# Designing a minibinder against Treponema YdeE

The target is YdeE from Treponema, a predicted transcriptional regulator with an AraC-type DNA-binding domain. The sequence used here may be only one domain of the protein.

Target sequence: MNYEIVEMEERTFAGVSAVTKNDSPDMQSVIGGLWQKLYSGVAQSMKNRVNRKSVGLYCDYAQDMSYTVLAGCQISSEGIAEAEKDGLTVKKIPAGRYAKFTVKGEIPKAVAESWDQIWNTPLERTFTGDYEEYQEDCATGNGTIFIYLAVK

The starting binder has 63 residues and three helices: GKKKRLFIPLDPIMMVAQMSDEEKAFKKFLKNVKKFLEEQGLSEEDIEKILKLAEEIFDKNNQ

In silico complex, binder last:
């Protein structure tokens, strides 16, 4: 799949998170529980969001193949304390080089097909933080998603 | 490797529900999602759970 190399500044994200593992039989249950936790009264309005783009984040990759998933949005650094007080998880994703993939089309199909292609794309990944950023045109279920994979 | 498994990304369906603010467009989206999940071979029970969660997210976001 085609991508461009971009330099990104450090970004701060807030949302609901869970730890999961790809070969775990409960992975889909963990992800579903993440969303139910968000809308059962744990998370409030994201008061410090810098834009209206939704973010899916993958980070804290461990040697036992576990990692953190986060569903949320980008916030300013000044908003960290309030987000934590509101019960949200805050993650900082480092400045550096990223492979940026542009996905456009019907959701979820275009996203799923793109990840299938991305898995077969050779990259020198750093595993320092990776994320999907849903652009504002995604609100109707068809739009643009940027997928950022950290690289050397 | 384990390349046979359907990759289900971090819940793009719920991401749309979080962003959506127009009911007619959202209901059309859910209809398309149902068709897609049926094509992927998910059970009716699992599909219904996914669609119900997306509706709950939309409703909360637009209260």
């Amino acid at each position: 799949m085609n991508y461009e190399i971009v330099e990104m500044e450090e970004r701060t994200f807030a949302g609901v998170s869970a730890v999961t593992k790809n070969d775990s039989p409960d992975m889909q249950s963990v992800i579903g529980g993440l969303w139910q936790k968000l809308y059962s009264g744990v998370a409030q309005s994201m008061k410090n969001r810098v834009n209206r783009k939704s973010v899916g984040l993958y980070c804290d990759y461990a040697q036992d193949m576990s990692y953190t998933v986060l569903a949320g949005c980008q916030i300013s650094s000044e908003g960290i304390a309030e987000a934590e007080k509101d019960g949200l998880t805050v993650k900082k994703i480092p400045a550096g080089r990223y492979a940026k993939f542009t996905v456009k089309g019907e959701i979820p199909k275009a996203v799923a097909e793109s990840w299938d292609q991305i898995w077969n794309t050779p990259l020198e990944r750093t595993f320092t933080g990776d994320y999907e950023e849903y652009q504002e045109d995604c609100a109707t279920g068809n739009g643009t998603i940027f997928i950022y994979l950290a690289v050397k | 490797g384990k390349k046979k498994r359907l990759f289900i990304p971090l819940d793009p369906i719920m991401m749309v529900a979080q962003m959506s603010d127009e009911e007619k467009a959202f209901k059309k989206f859910l209809k398309n999602v149902k068709k897609f999940l049926e094509e992927q071979g998910l059970s009716e029970e699992d599909i219904e759970k996914i669609l119900k969660l997306a509706e709950e997210i939309f409703d909360k976001n637009n209260q």

The site combines helical stretches of the target around W35 and W115, strand residues including Y58 and Y134, and a loop running through A139. All structures and outcomes here are computed predictions, with no experimental confirmation. Each trial makes substitutions in the parent, meaning the best binder so far.

## Trial 1: Q18→Y

The Q18→Y variant is predicted to bind the target about as well as the parent, which stays. In binder helix 1, Q18 only grazes target W35, L38, Y39 and S54. The tyrosine rests against target L38 and A43, but this peripheral packing seems to add little.

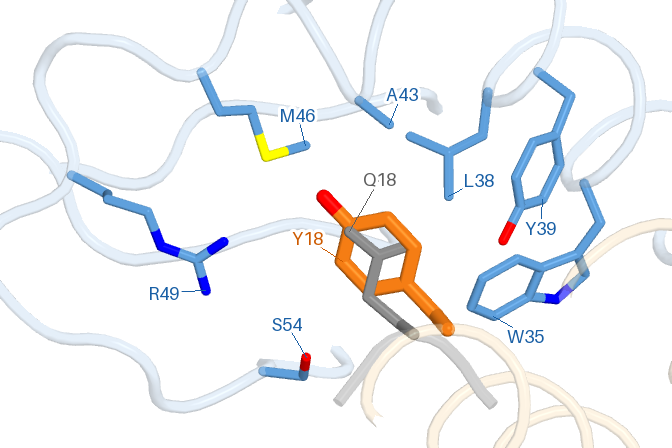
Q18→Y near target W35, L38, Y39 and A43, with the old side chain gray, the new one orange and target residues blue. The close-ups each come from a single predicted structure, whose polar contacts are dashed; the text counts only contacts that most of the models share.

## Trial 2: K3→T, L10→Y, M14→F, Q18→T

These substitutions yield a looser predicted binder and are dropped. The variant has no reliable pose. In the parent's helix 1, L10 packs against target G56, Y58 and V69, and M14 against target W35, while binder K3 and Q18 make little contact. Two new rings may crowd the interface, though no substitution is tested alone.

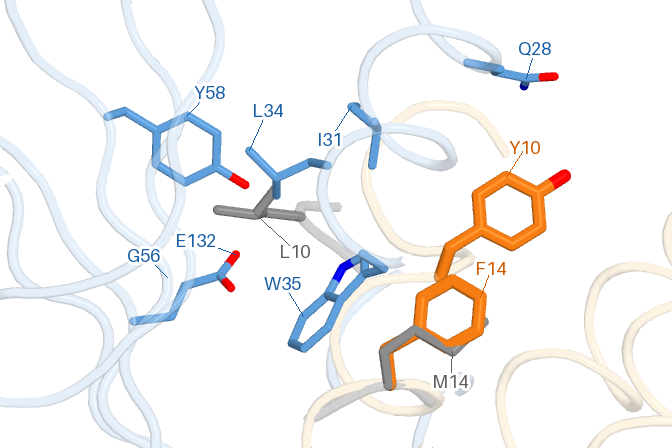
L10→Y and M14→F laid onto the parent's pose, near target I31, W35, G56 and Y58.

## Trial 3: K2→N, V16→F

Predicted affinity with K2→N and V16→F falls far below the parent's, and the pair is discarded. Binder K2, in the N-terminal loop, has no lasting contact, whereas V16 in helix 1 fits against target I107 and G141. The variant cannot be placed with confidence, perhaps because phenylalanine is too bulky there.

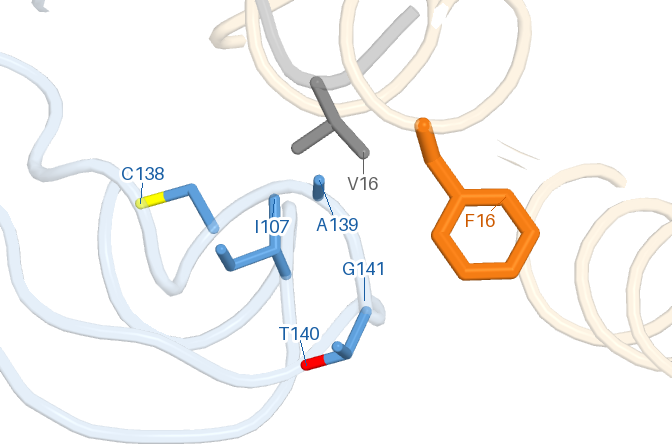
V16→F beside target I107, A139 and G141.

## Trial 4: R5→E, V16→F

This variant is expected to be far less able to bind, so the parent stands. Its pose is again uncertain. R5→E reverses the charge of a binder loop residue that forms a salt bridge with target D23, which could be costly in itself. Still, V16→F is common to both steep declines and is the likelier cause.

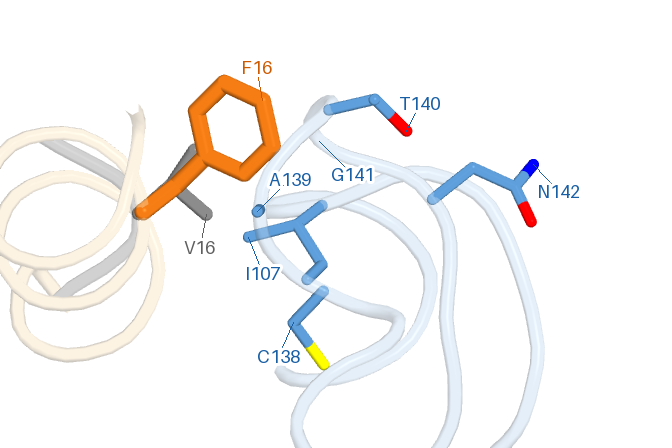
V16→F laid onto the parent's pose, near target I107 and residues C138 to N142.

## Trial 5: K3→G, D11→E

Together, K3→G and D11→E yield a tighter predicted binder, which becomes the parent. Binder position 3 has no stable contact before or after. In helix 1, D11 packs on target W35 and hydrogen-bonds to it. The longer glutamate keeps the packing and bonds to target Y58 instead. That reach may help, despite bringing it near the like charge of target E132.

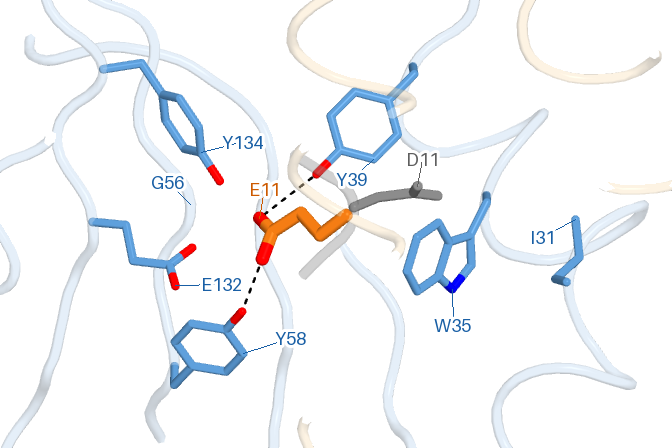
D11→E among target W35, Y58, E132 and Y134.

## Trial 6: G1→N, P12→A

Computed affinity with G1→N and P12→A shows a large improvement, and both are carried forward. Binder residue 1 stays clear of the target. In helix 1, P12 touches target P108, V111 and Y134, and alanine keeps the latter two.

Elsewhere, binder L6 gains target A112 and Q18 gains target W35, while M19 loses target S54 and Y134, and L53 loses target W35. Alanine is smaller than proline and restores a backbone NH, so it plausibly lets the helix settle differently, although its effect is not isolated.

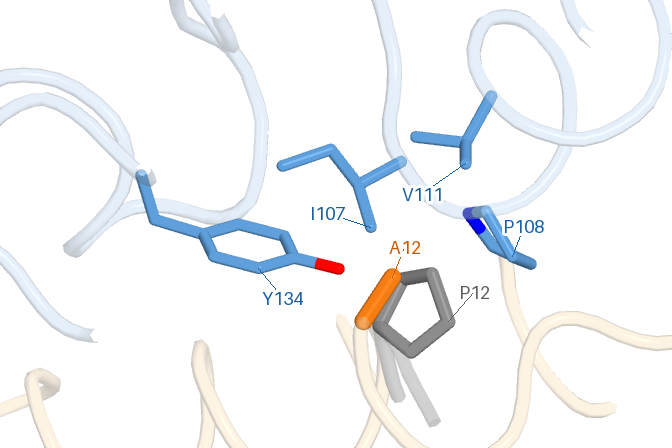
P12→A beside target P108, V111 and Y134.

## Trial 7: I57→M

The I57→M variant is predicted to be less able to bind and is set aside. In binder helix 3, I57 lies on target W35 and Y39. Methionine keeps both and adds target Q36, but binder K60 loses target Y39 and M15 loses target A71. The more rigid, branched isoleucine may hold this region better.

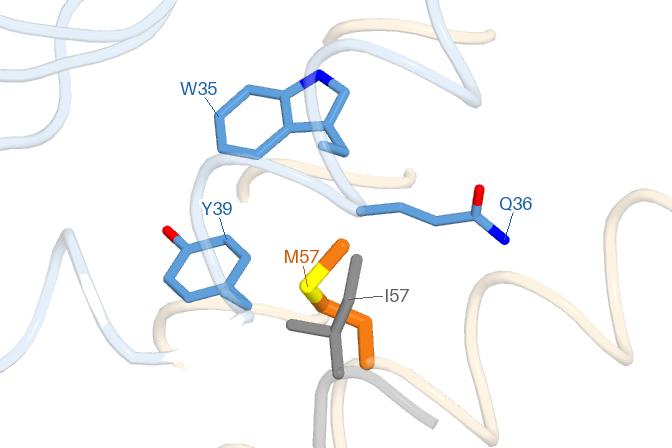
I57→M against target W35, Q36 and Y39.

## Trial 8: F7→Y

F7→Y yields a binder modelled as equivalent to the parent, so F7 remains. This binder loop residue packs against target M27, W115 and W119, while tyrosine retains only W115. Binder E11 also ceases to sit near target E132, which might offset the lost packing.

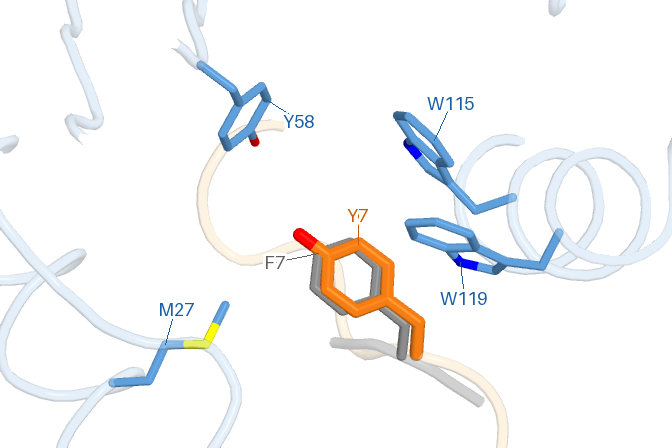
F7→Y near target M27, Y58, W115 and W119.

## Trial 9: A25→E, F29→L

Predicted affinity declines sharply with A25→E and F29→L, and neither is kept. Both lie in binder helix 2, where A25 brushes target T140 and F29 covers target I107 and G141. No dependable pose emerges. Leucine may underfill the ring's space, or glutamate may sit poorly beside the target's acidic loop.

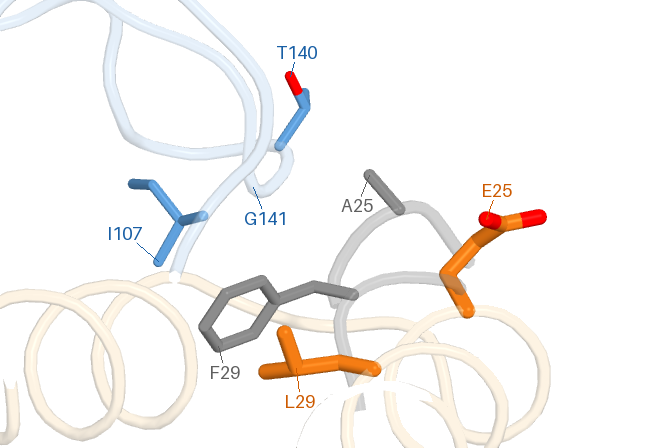
F29→L and A25→E near target I107, T140 and G141.

## Trial 10: I13→K, M14→I

This variant is expected to bind far less well and is dropped. In the parent's helix 1, I13 packs on target P108 and M14 on target W35. The variant's placement is unresolved, but a charge at a nonpolar contact and a branched side chain against the tryptophan are both plausible liabilities.

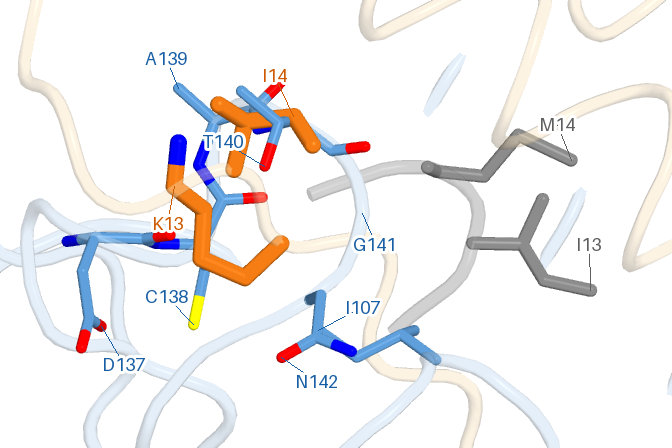
I13→K and M14→I laid onto the parent's pose, with target I107 and residues D137 to N142.

## Trial 11: N32→Y

N32→Y yields a far looser predicted binder, leaving the parent in place. In binder helix 2, N32 packs against target E106 and hydrogen-bonds to it. Tyrosine keeps only the packing, and binder Q18 loses target W35. This single substitution suggests that a compact polar side chain suits the glutamate much better than a large ring.

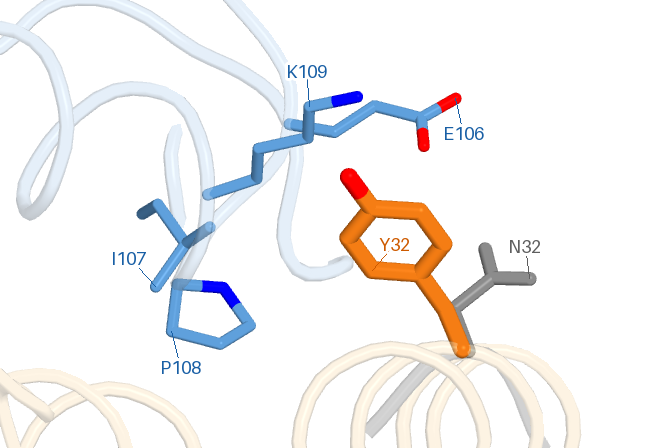
N32→Y beside target E106, I107, P108 and K109.

## Trial 12: F7→Y, E11→A, A12→M, E56→P

Computed affinity for this set is far below the parent's, and it is discarded. The binding geometry is uncertain. F7→Y was neutral alone, which points toward the others. Binder A11 cannot make the side-chain bond to target Y58, and M12 adds bulk by target V111 and Y134. Proline may distort binder helix 3, where E56 touches target Y39.

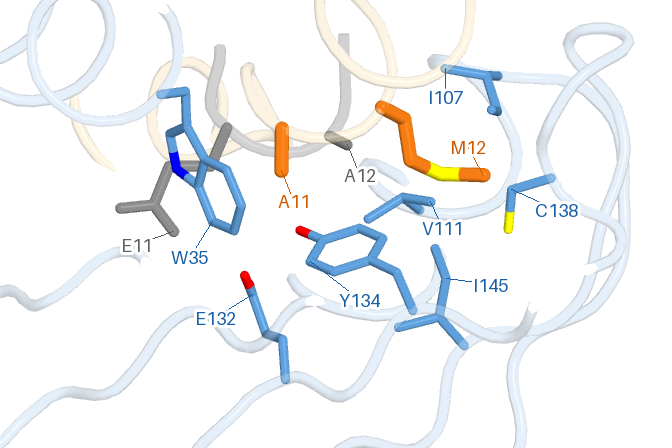
E11→A and A12→M near target W35, V111, E132 and Y134.

## Trial 13: F36→Y

The F36→Y variant is predicted to bind less well and is not kept. In binder helix 2, F36 packs on target P108, K109 and A112, and tyrosine loses A112. Binder L6 also loses that contact, and F7 leaves target W115 and W119, though M19 gains target Y134. The hydroxyl may disturb the seating of the binder's N-terminal loop.

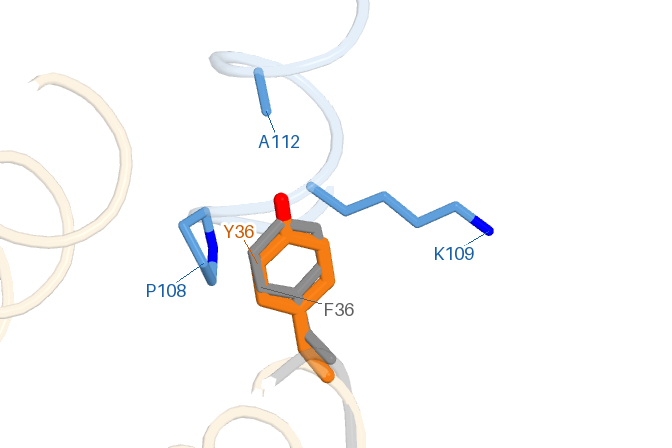
F36→Y against target P108, K109 and A112.

## Trial 14: L10→Y, E11→A, I13→V, F36→V

These substitutions yield a much looser predicted binder, so the parent holds. No trustworthy pose is found. Binder L10, by now against target Q28 and I31, grows larger, and position 11 gives up the side chain that bonds to target Y58. Binder I13 and F36 both shrink over target P108. Any of these could contribute.

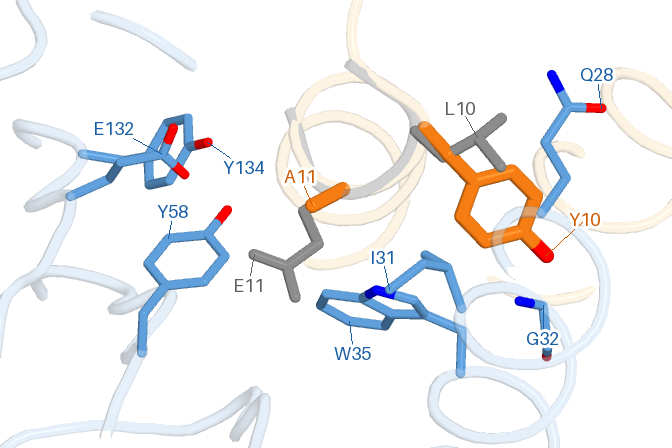
E11→A and L10→Y laid onto the parent's pose, near target Q28, I31, W35 and Y58.

## Trial 15: L53→M

Predicted affinity improves with L53→M, and this variant becomes the parent. In binder helix 3, leucine contacts target G32 and Y39, whereas methionine lies against target Q36. A flexible, unbranched chain may follow the target helix better, but the contacts alone do not explain the gain.

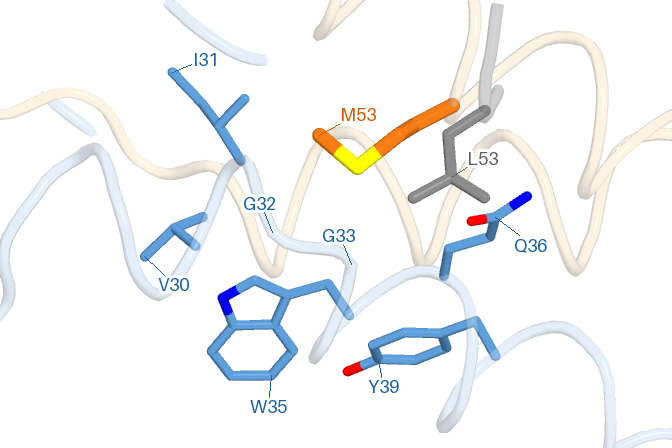
L53→M near target G32, W35, Q36 and Y39.

## Trial 16: F7→Y, L10→V, E11→S, M15→V

This variant is expected to be better able to bind, and all four substitutions are carried forward. Binder Y7 keeps target W115 and W119 and adds a hydrogen bond to target Y58. In helix 1, V10 meets target Q28 and I31, where the parent's leucine touches M27. Binder S11 adds a hydrogen bond to the packing on target W35. V15 keeps target S54 and Y134, trading Y39 and V55 for W35.

The backbone of binder A12 now bonds to target Y134, though some packing is lost, including A12 on target V111. Three smaller side chains may let helix 1 sit closer, but the credit belongs to the set.

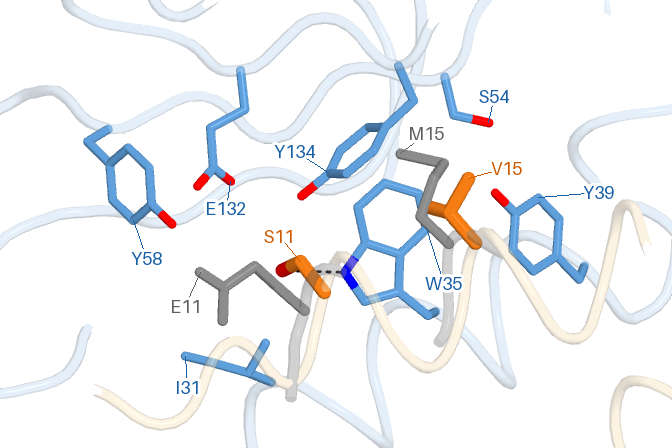
M15→V and E11→S among target W35, S54, Y58 and Y134.

## Trial 17: A12→W, V16→Y, F36→Y, K60→T

This combination yields a looser predicted binder and is dropped. Binder W12 spreads beyond target Y134 to E106, I107, P108, V111 and I145. Y16 exchanges target I107 and G141 for A139 and a hydrogen bond to E106. Binder Y36 keeps the phenylalanine's contacts, while T60 gives up target S40 and only skims Y39.

Meanwhile, binder L6 loses target A112 and D116, and P9 loses target P108. The added bulk may displace the binder's loop, though F36→Y was already unfavorable alone.

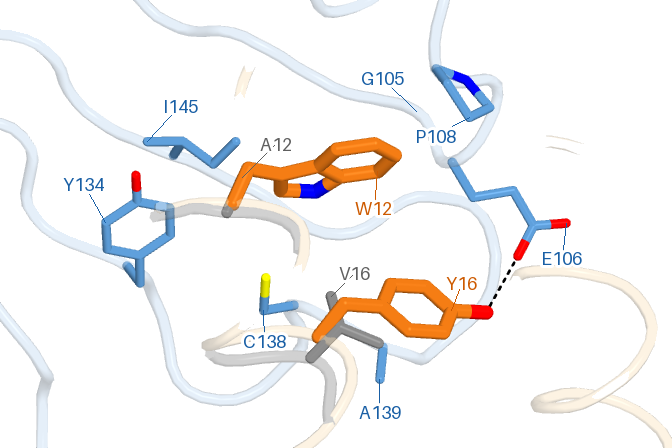
A12→W and V16→Y near target E106, P108, Y134, A139 and I145.

## Trial 18: Y7→F, Q18→N, M19→Q, E56→D

Computed affinity shows no real departure from the parent, which is retained. Binder F7 loses the bond to target Y58 but keeps both tryptophans, and N18 still touches target Y39. Binder Q19 preserves methionine's packing and adds hydrogen bonds to the backbone of target Q135, C138 and A139. In helix 3, the shorter D56 loses the bond to target Q36. Gains and losses may cancel.

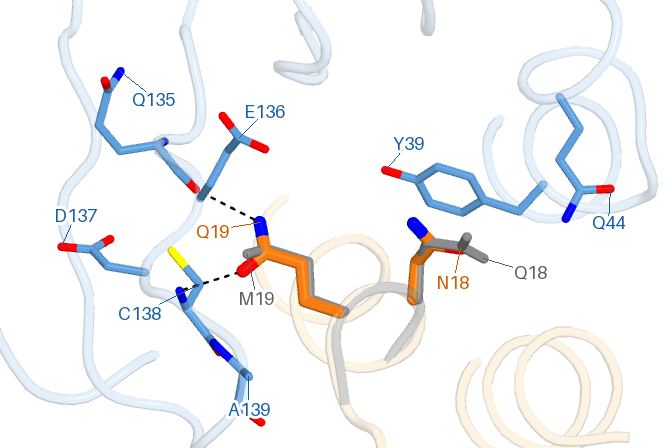
M19→Q and Q18→N near target Y39 and residues Q135 to A139.

## The final design

The best design is the variant from trial 16. It has a confidently modelled interface and is predicted to bind far better than the start.

Final sequence: NKGKRLYIPVSAIMVVAQMSDEEKAFKKFLKNVKKFLEEQGLSEEDIEKILKMAEEIFDKNNQ

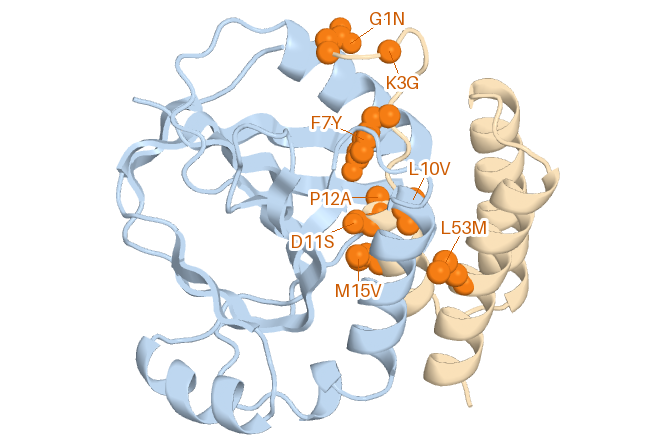
The final complex, with the target pale blue, the binder pale orange and side chains that differ from the start as orange spheres.

## What this target wants

The predictions favor compact side chains on the contact face of binder helix 1: V10 against target Q28 and I31, A12 and V15 against target Y134, and V16 against target I107 and G141. They also favor a hydrogen-bonding residue at binder position 11, with serine facing target W35 in the best design. Every variant with large residues at 12 or 16, tyrosine at 10 or alanine at 11 is predicted to bind less well, although each carries other substitutions too.

In the binder's loop, either phenylalanine or tyrosine at 7 can cover target W115 and W119. In helix 2, the predictions favor N32 at target E106 and F36 over target P108 to A112, with tyrosine best avoided at both. Binder I13, M14 and F29 make nonpolar contacts that appear worth keeping, on weaker evidence. In helix 3, M53 and I57 are favored along the target's W35 helix, while position 18 in helix 1 looks tolerant. Overall, the predictions favor a close fit that preserves neighboring contacts over a larger side chain that simply touches more of the target.